# Mutating a helical minibinder against a DUF4377 protein

A tyrosine sits on a strand of the target, the DUF4377 domain-containing protein from Alistipes indistinctus, offering both an aromatic ring and a hydroxyl. The site also takes in neighbouring strands and loops and a greasy N-terminal helix. Our binder is a helical protein of 94 residues. Every structure and effect described here comes from computing and comparing predictions, with nothing measured.

Target sequence: MNPRKLILIFGAIILFCSCKKDENDKVIFYTVASEKVYRYGAFGEVPYYVVKEKNDNDWKVLRNDIQGFFDYERGYEYRVAVAKIHVKEPMQDASPIEYHLLYIISKTLKDSENLPPIRWENP

Starting binder: SEEREELIEAARDEFRREAGGAEDGDAARLFDDFFDKVEEAKNADEIVEAAIEFQRKAEEFARSSKDPEKFKDAFLKFQRFIRALRRLELSEEQ

Here is the predicted structure of the unmutated complex.
Amino acid sequence: MNPRKLILIFGAIILFCSCKKDENDKVIFYTVASEKVYRYGAFGEVPYYVVKEKNDNDWKVLRNDIQGFFDYERGYEYRVAVAKIHVKEPMQDASPIEYHLLYIISKTLKDSENLPPIRWENP
Amino acid sequence: SEEREELIEAARDEFRREAGGAEDGDAARLFDDFFDKVEEAKNADEIVEAAIEFQRKAEEFARSSKDPEKFKDAFLKFQRFIRALRRLELSEEQ
Repeated sequence: MNPRKLILIFGAIILFCSCKKDENDKVIFYTVASEKVYRYGAFGEVPYYVVKEKNDNDWKVLRNDIQGFFDYERGYEYRVAVAKIHVKEPMQDASPIEYHLLYIISKTLKDSENLPPIRWENP
Repeated sequence: SEEREELIEAARDEFRREAGGAEDGDAARLFDDFFDKVEEAKNADEIVEAAIEFQRKAEEFARSSKDPEKFKDAFLKFQRFIRALRRLELSEEQ
């Protein structure tokens, strides 16, 4: 990378750090299970992340997507920081809550144990 | 907080692996100085101040580096770390 490209990258850091819109988000640290579970949706089975927080003994199905988690791979257990965002003016049929991936803390080749059923029997 | 320490240590370890081979001590020192300052930061404003100071030093370092391209991925990930840490600090201040 030539020096001018590095300067452009570093210049963006200042602009990024001065944005106040991100100040009201809550940050949650999740352990994300090595498999998603499938539940029935309007157009067939829908995959959901399975998560737990630091002090939780039980996994829970996260009914909202974790946006930006494009590199999720089955077979790995993750530790992540996510932003929980309350949408200020949600569309009429949209969830008022969004989860956005902030940082992948770790990615470990591991089969998560004691997960909820991978597929729920009938609705 | 334990979560704050967890985030900082994970990022420090990641940046060491990406920014430096064993022989690039100046780059490693630059990052370690930054992470020491964010560990000591008392609020989100001090995190921003540490990030700005790091940016200035990193730009000077990159200008003198013989191979600045090898740091590209570490610097791009730095932006994500600062955003995450700043958001975490603001969340914990409530």

Each variant adds binder mutations to the running best, initially the starting design, and replaces it only if predicted to bind better.

## p.Gln79Ser/p.Arg87Phe

Is p.Gln79Ser/p.Arg87Phe bad news for binding? No, the prediction is neutral. Binder Ser79 still touches target Ile13 but loses glutamine's hydrogen bond to the target's Ile9 backbone. Binder Phe87 trades salt bridges with target Asp22 and Asp25 for broad packing that includes target Val27 and Ile85. The gains and losses may cancel.

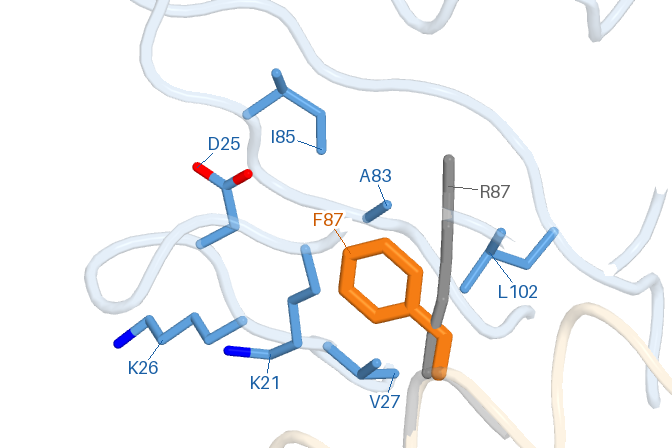
The p.Arg87Phe mutation, old side chain gray and new one orange, with target residues including Asp25, Val27 and Ile85 in blue. The close-ups each come from a single predicted structure, whose polar contacts are dashed; the description keeps to bonds found in a majority of the models.

## p.Glu59Asp/p.Phe81His

Would p.Glu59Asp/p.Phe81His be a gain or a loss? A large predicted loss, with no reliable placement on the target. Binder Glu59 had rested against target Phe10, and binder Phe81 against target Tyr103. Aspartate is shorter and histidine more polar, so either could weaken packing against an aromatic ring.

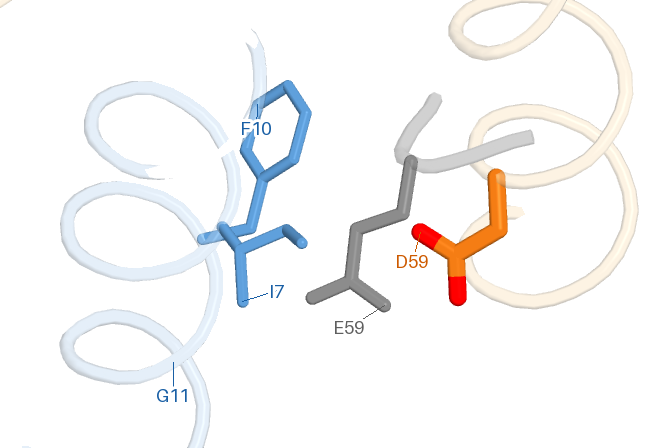
The p.Glu59Asp mutation, overlaid on the earlier pose, with target Ile7, Phe10 and Gly11.

## p.Glu6Gln/p.Arg83Phe

True or false: p.Glu6Gln/p.Arg83Phe makes a weaker binder. True, it is predicted to be weaker. In the binder's first helix, Glu6 paired with target Arg79 and packed against target Ile105, whereas uncharged Gln6 only grazes them. Binder position 83 switches from target Phe16 to Leu102. The missing charge is a plausible cause, although binder Glu3 takes over the salt bridge and neither mutation is tested alone.

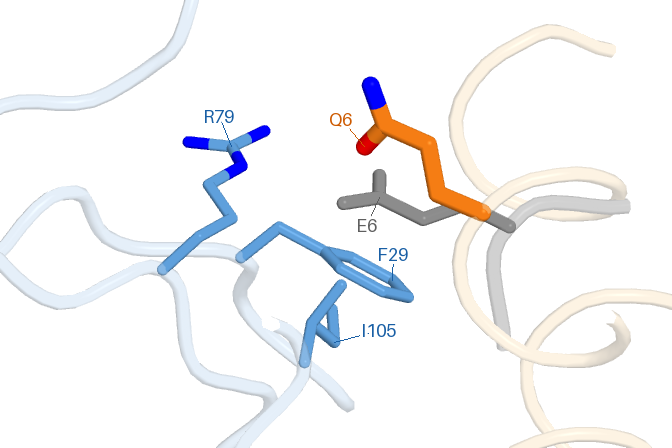
The p.Glu6Gln mutation with target Phe29, Arg79 and Ile105.

## p.Ala62Met/p.Ala84Gln

Would dropping p.Ala62Met/p.Ala84Gln from the panel mean missing a better binder? No, predicted binding declines steeply, and the model cannot settle on a complex. Binder Ala62 lay against target Leu6, and binder Ala84 against target Leu102. Alanine lets a helix approach closely, so a long side chain may crowd either spot.

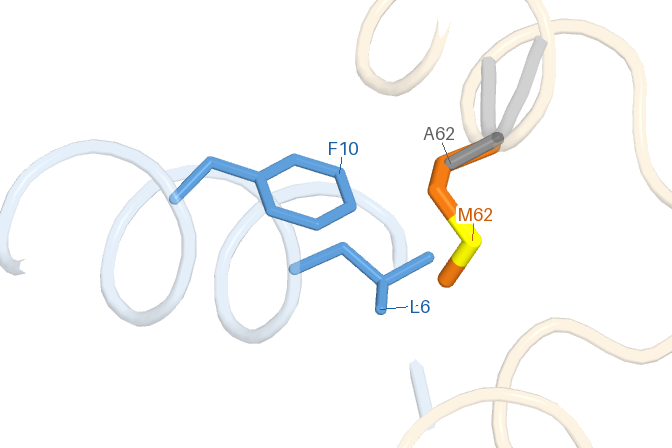
The p.Ala62Met mutation, overlaid on the earlier pose, with target Leu6 and Phe10.

## p.Glu3Leu/p.Phe75Met

Can p.Glu3Leu/p.Phe75Met out-bind the running best? No, its prediction falls far short, with no trustworthy pose. Binder Glu3 had touched target Phe29, while binder Phe75 covered Leu6 and Phe10 on the target's helix. Flexible methionine may be a poor substitute for that flat ring, but the new leucine could also be responsible.

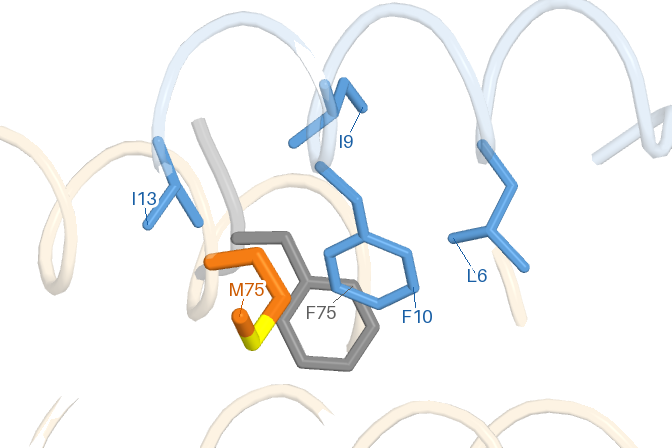
The p.Phe75Met mutation with target Leu6, Ile9, Phe10 and Ile13.

## p.Pro68Ile/p.Phe78Lys

Is p.Pro68Ile/p.Phe78Lys predicted to be the better binder? No, it is predicted to be far worse, and its docking is uncertain. Binder Pro68 only brushed target Met1 and Leu6, while binder Phe78 packed against target Ile13. Lysine brings a charge to that greasy contact, and losing proline may disturb the start of the binder's fourth helix.

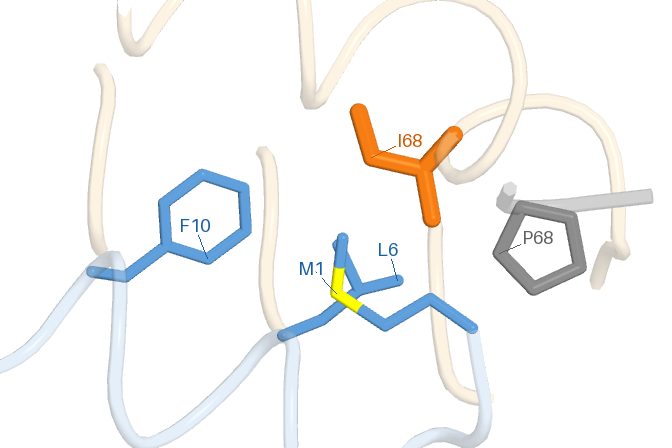
The p.Pro68Ile mutation, overlaid on the earlier pose, with target Met1, Leu6 and Phe10.

## p.Glu59Arg

Does p.Glu59Arg spell trouble for binding? No, the predicted effect is neutral. Binder Arg59 leans on target Phe10 as glutamate did, though some packing along the target's helix slips elsewhere. Since the charge can be reversed, this contact probably uses the side chain's carbon stem.

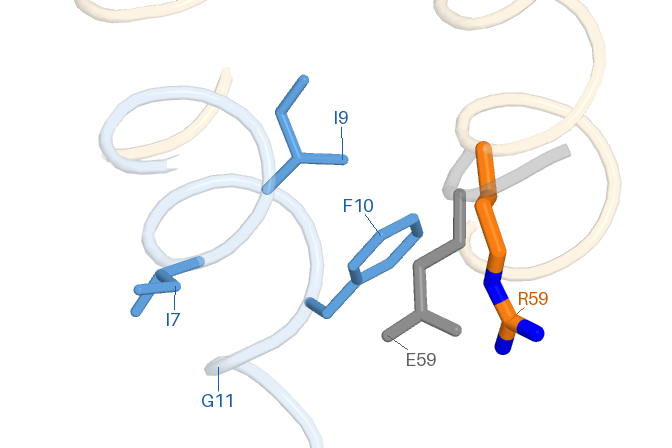
The p.Glu59Arg mutation with target Ile7, Ile9, Phe10 and Gly11.

## p.Ala62Val

Would p.Ala62Val count as a gain or a loss? Neither, by prediction. Valine in the binder's third helix keeps alanine's contact with target Leu6. There seems to be room for a little more bulk, but no reward for it.

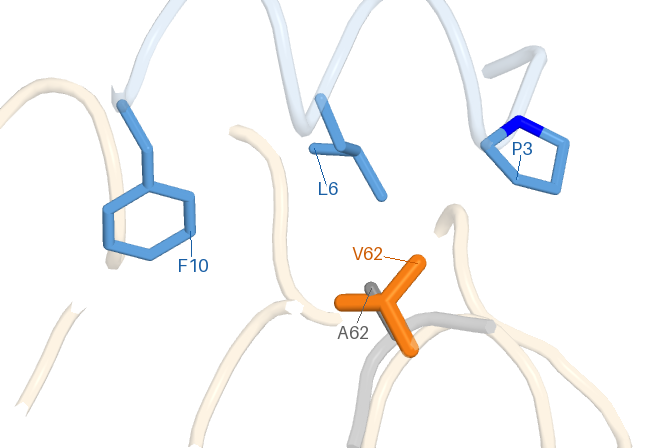
The p.Ala62Val mutation with target Pro3, Leu6 and Phe10.

## p.Glu14Lys/p.Arg80Glu

True or false: p.Glu14Lys/p.Arg80Glu weakens the binder. False; predicted binding barely shifts. Binder Lys14 gives up glutamate's hydrogen bond to target Tyr103, instead lying against that residue and bonding to the target's Ile104 backbone. Binder Glu80 also packs against the tyrosine, which arginine hardly reached. These contacts may offset losses that include binder Arg87's salt bridge with target Asp22.

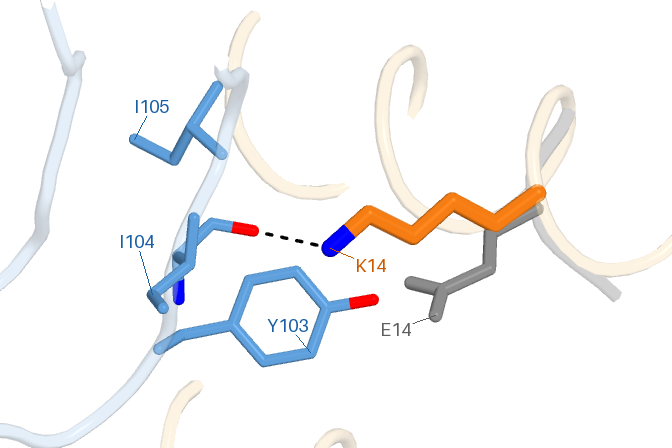
The p.Glu14Lys mutation with target Tyr103, Ile104 and Ile105.

## p.Ala10Ile/p.Ala62Val

If we skip p.Ala10Ile/p.Ala62Val, do we miss a better binder? No, predicted binding drops sharply and no convincing complex forms. Binder Val62 was tolerated alone, so suspicion falls on binder Ile10, or on the combination. The original alanine sat against target Ile105, where a larger, branched side chain may not fit.

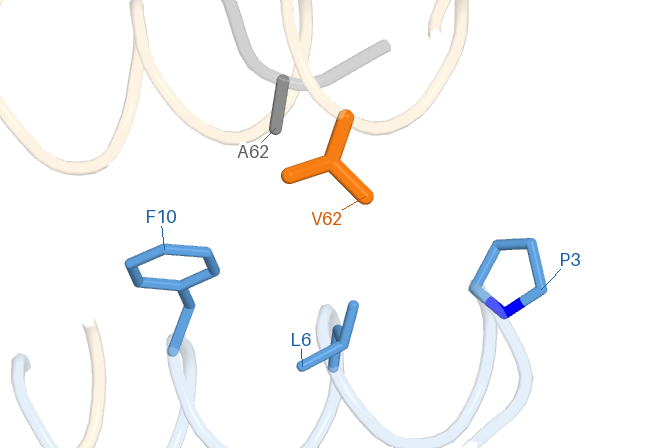
The p.Ala62Val mutation of this pair with target Pro3, Leu6 and Phe10.

## p.Glu14Asp

Can p.Glu14Asp beat the running best? Yes, it is predicted to bind better, and it becomes the running best. Binder Asp14 keeps the hydrogen bond to target Tyr103 with a side chain one carbon shorter. Elsewhere, binder Gln55 gains packing with target Ile13, and binder Phe75 with target Ile9. The shorter tether may hold the bond with less freedom to move and seat the binder more snugly.

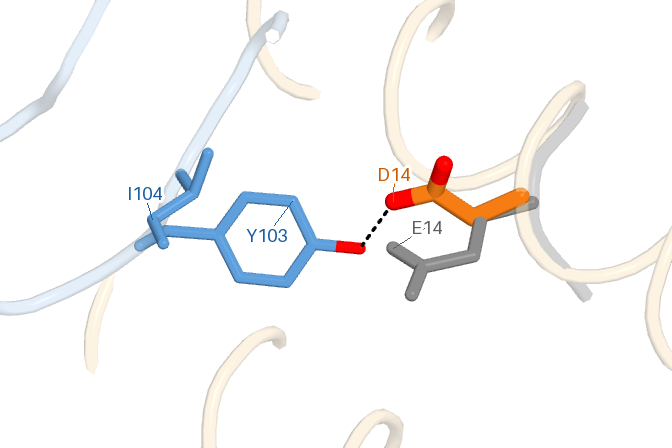
The p.Glu14Asp mutation with target Tyr103 and Ile104.

## p.Val48Thr/p.Ala62Ser

Is p.Val48Thr/p.Ala62Ser expected to be the better binder? No, the prediction is comparable. Binder Thr48 loses valine's contact with target Cys17. Binder Ser62 just skims target Leu6, where alanine had packed against both Leu6 and Phe10. Making both positions polar costs little, which suggests these contacts carry little weight.

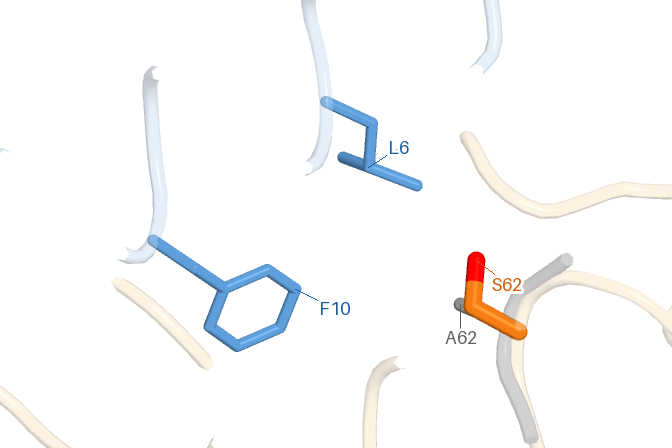
The p.Ala62Ser mutation with target Leu6 and Phe10.

## p.Phe15Trp/p.Arg83Tyr

Is p.Phe15Trp/p.Arg83Tyr bad news for binding? No, the prediction holds level. Neither ring at binder position 15 touches the target consistently. Binder Tyr83 reaches target Phe16 and Leu102, where arginine had no lasting contact in the running best. However, binder Arg87 lets go of Leu102 and binder Arg80 of target Tyr103, so packing may simply be redistributed.

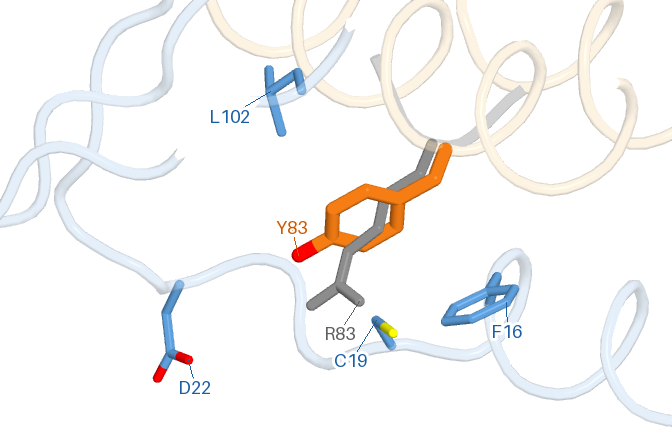
The p.Arg83Tyr mutation with target Phe16, Cys19, Asp22 and Leu102.

## p.Pro68Leu

Would p.Pro68Leu bring a gain or a loss? A predicted loss. Binder Pro68 touched target Met1, and leucine touches target Leu6 instead, a swap that does not explain the decline. Proline suits the start of a helix, so its value may lie in shaping the binder, which would also fit the earlier variant containing p.Pro68Ile.

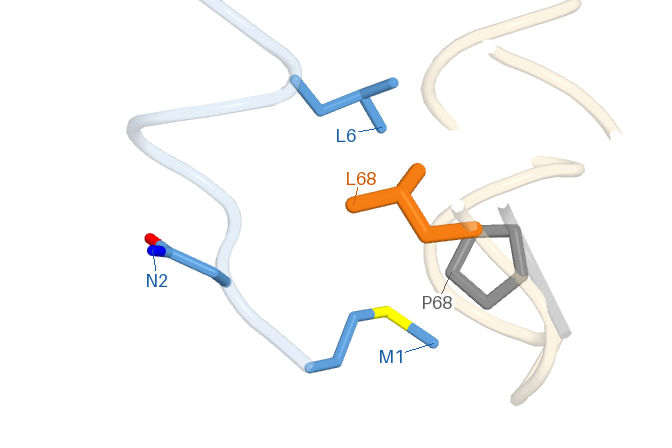
The p.Pro68Leu mutation with target Met1, Asn2 and Leu6.

## p.Gln79Glu

True or false: p.Gln79Glu makes the binder weaker. False; predicted binding hardly moves. Binder Glu79 keeps target Ile13 but loses target Phe16, and binder Gln55 and Arg86 each drop a hydrogen bond to the target's backbone. As the serine variant also suggested, position 79 seems to accept varied polar side chains.

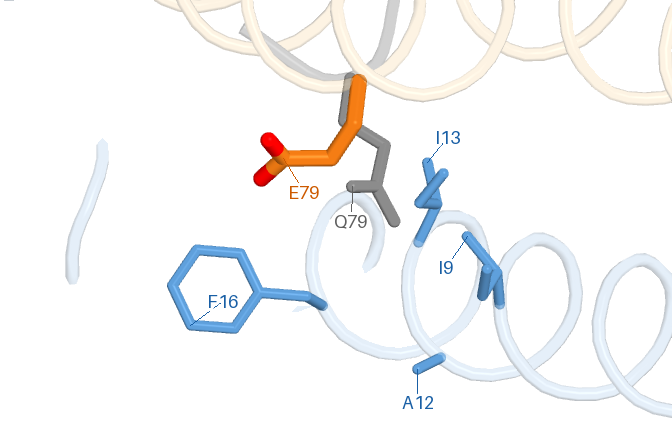
The p.Gln79Glu mutation with target Ile9, Ala12, Ile13 and Phe16.

## p.Lys66Asp/p.Arg87Leu

Would leaving out p.Lys66Asp/p.Arg87Leu mean missing a better binder? Yes, it is predicted to bind better, and both mutations join the running best. Binder position 66, in a loop, stays clear of the target. Binder Leu87 gives up arginine's contacts with target Asp22 and Leu102, including the salt bridge, and packs against target Asp25 and Val27.

The pose shifts, bringing binder Lys77 onto target Tyr103 and loosening contacts with the target's helix. Leucine may suit the nonpolar valine, but phenylalanine reached it too in a neutral variant, and neither mutation can be credited alone.

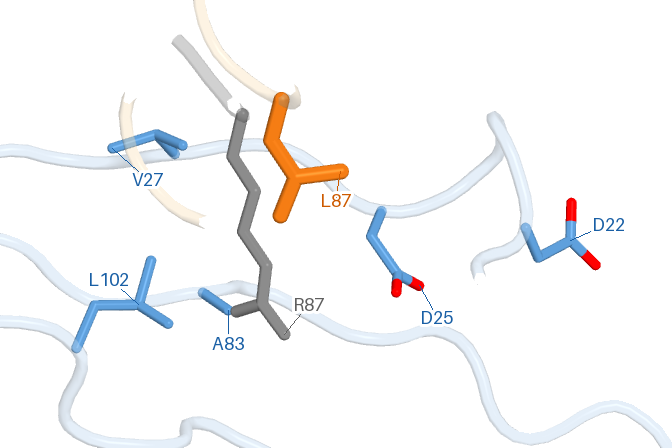
The p.Arg87Leu mutation with target Asp22, Asp25, Val27 and Leu102.

## p.Glu6Arg/p.Arg80Leu

Can p.Glu6Arg/p.Arg80Leu out-bind the running best? No, the prediction falls far short and offers no dependable pose. Binder Glu6 had formed a salt bridge with target Arg79, and binder Arg80 had packed against target Leu102. Arginine facing arginine would be expected to repel. Both variants that remove the acid at position 6 fare worse, though each carries a second mutation.

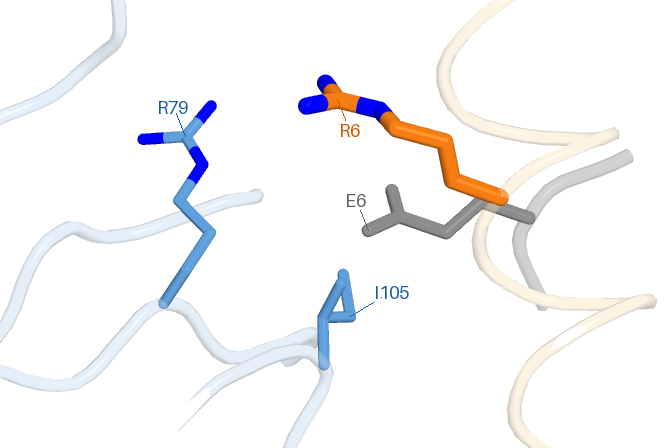
The p.Glu6Arg mutation with target Arg79 and Ile105.

## p.Leu7Phe

Is p.Leu7Phe predicted to be the better binder? No, it is predicted to be much worse. Binder Phe7 keeps leucine's partners, target Phe29 and Tyr103, and even adds target Ile105, but the pose shifts. The added contacts do not explain the loss; perhaps the rigid ring fits poorly between the aromatics and displaces the first helix.

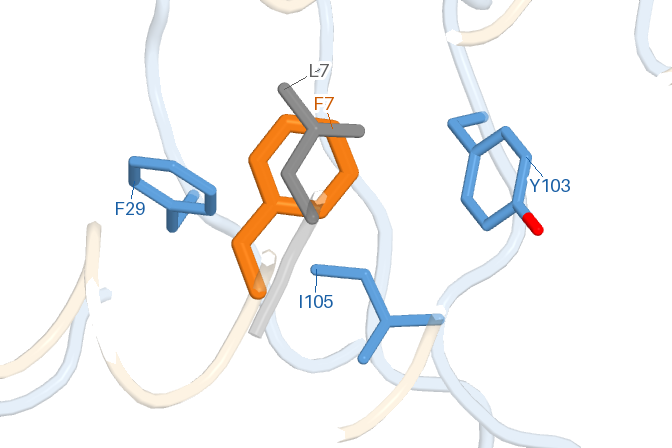
The p.Leu7Phe mutation with target Phe29, Tyr103 and Ile105.

## p.Ala11Gly/p.Ser91Asp

Is p.Ala11Gly/p.Ser91Asp bad news for binding? No, good news: predicted binding rises, and both mutations are kept. Binder Gly11 scarcely meets target Tyr103, where alanine had packed. As the pose shifts, binder Asp14 and Phe15 close against that ring, and binder Leu7 reaches target Ile105. Binder Asp91 forms a salt bridge with target Lys26, where serine had no steady partner. The freed space, the new charge pair or both could account for the gain.

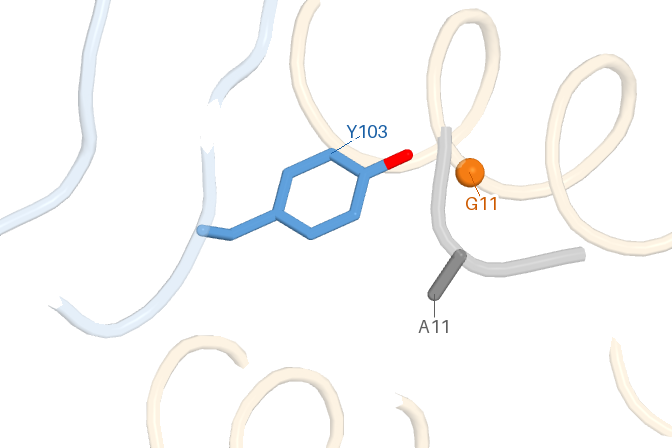
The p.Ala11Gly mutation with target Tyr103.

## What this target wants from a binder

The overall best carries p.Ala11Gly/p.Glu14Asp/p.Lys66Asp/p.Arg87Leu/p.Ser91Asp. It is predicted to bind far better than the starting design, with a confidently modelled interface.

Final binder: SEEREELIEAGRDDFRREAGGAEDGDAARLFDDFFDKVEEAKNADEIVEAAIEFQRKAEEFARSSDDPEKFKDAFLKFQRFIRALRLLELDEEQ

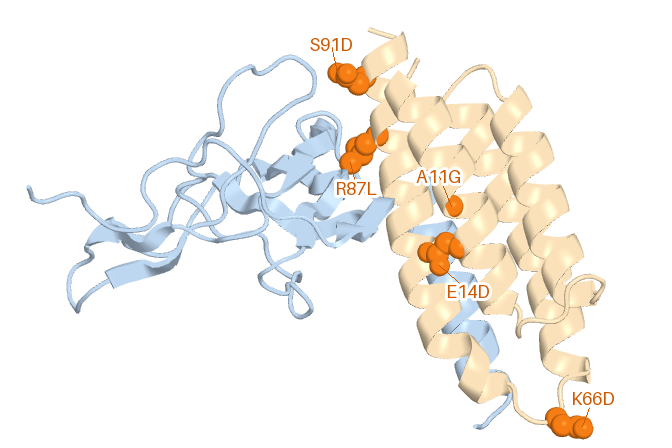
The whole final complex, target pale blue and binder pale orange, with side chains that differ from the start as orange spheres.

The predictions favor a close fit around target Tyr103, Phe29 and Ile105. The binder supplies leucine at 7, small residues at 10 and 11, a short hydrogen-bonding acid at 14, and phenylalanines at 15 and 81. Of these, only Leu7 over phenylalanine and Asp14 over glutamate rest on single mutations.

Farther along the strands, the favored design sets binder Ala84 against target Leu102, and binder Leu87 and Leu88 against target Val27. Acids at binder positions 2, 6 and 91 meet target Lys54, Arg79 and Lys26, respectively. Binder Gln55 and Phe75 hold Phe10 on the target's helix, while binder positions 48, 59, 62 and 79 accept some substitutions.

The predictions argue against phenylalanine at binder position 7 and against replacing Pro68. Less certainly, because the mutations come in pairs, they discourage removing the acid at 6, enlarging 10 or 84, putting a long side chain at 62, and giving up the rings at 75, 78 or 81.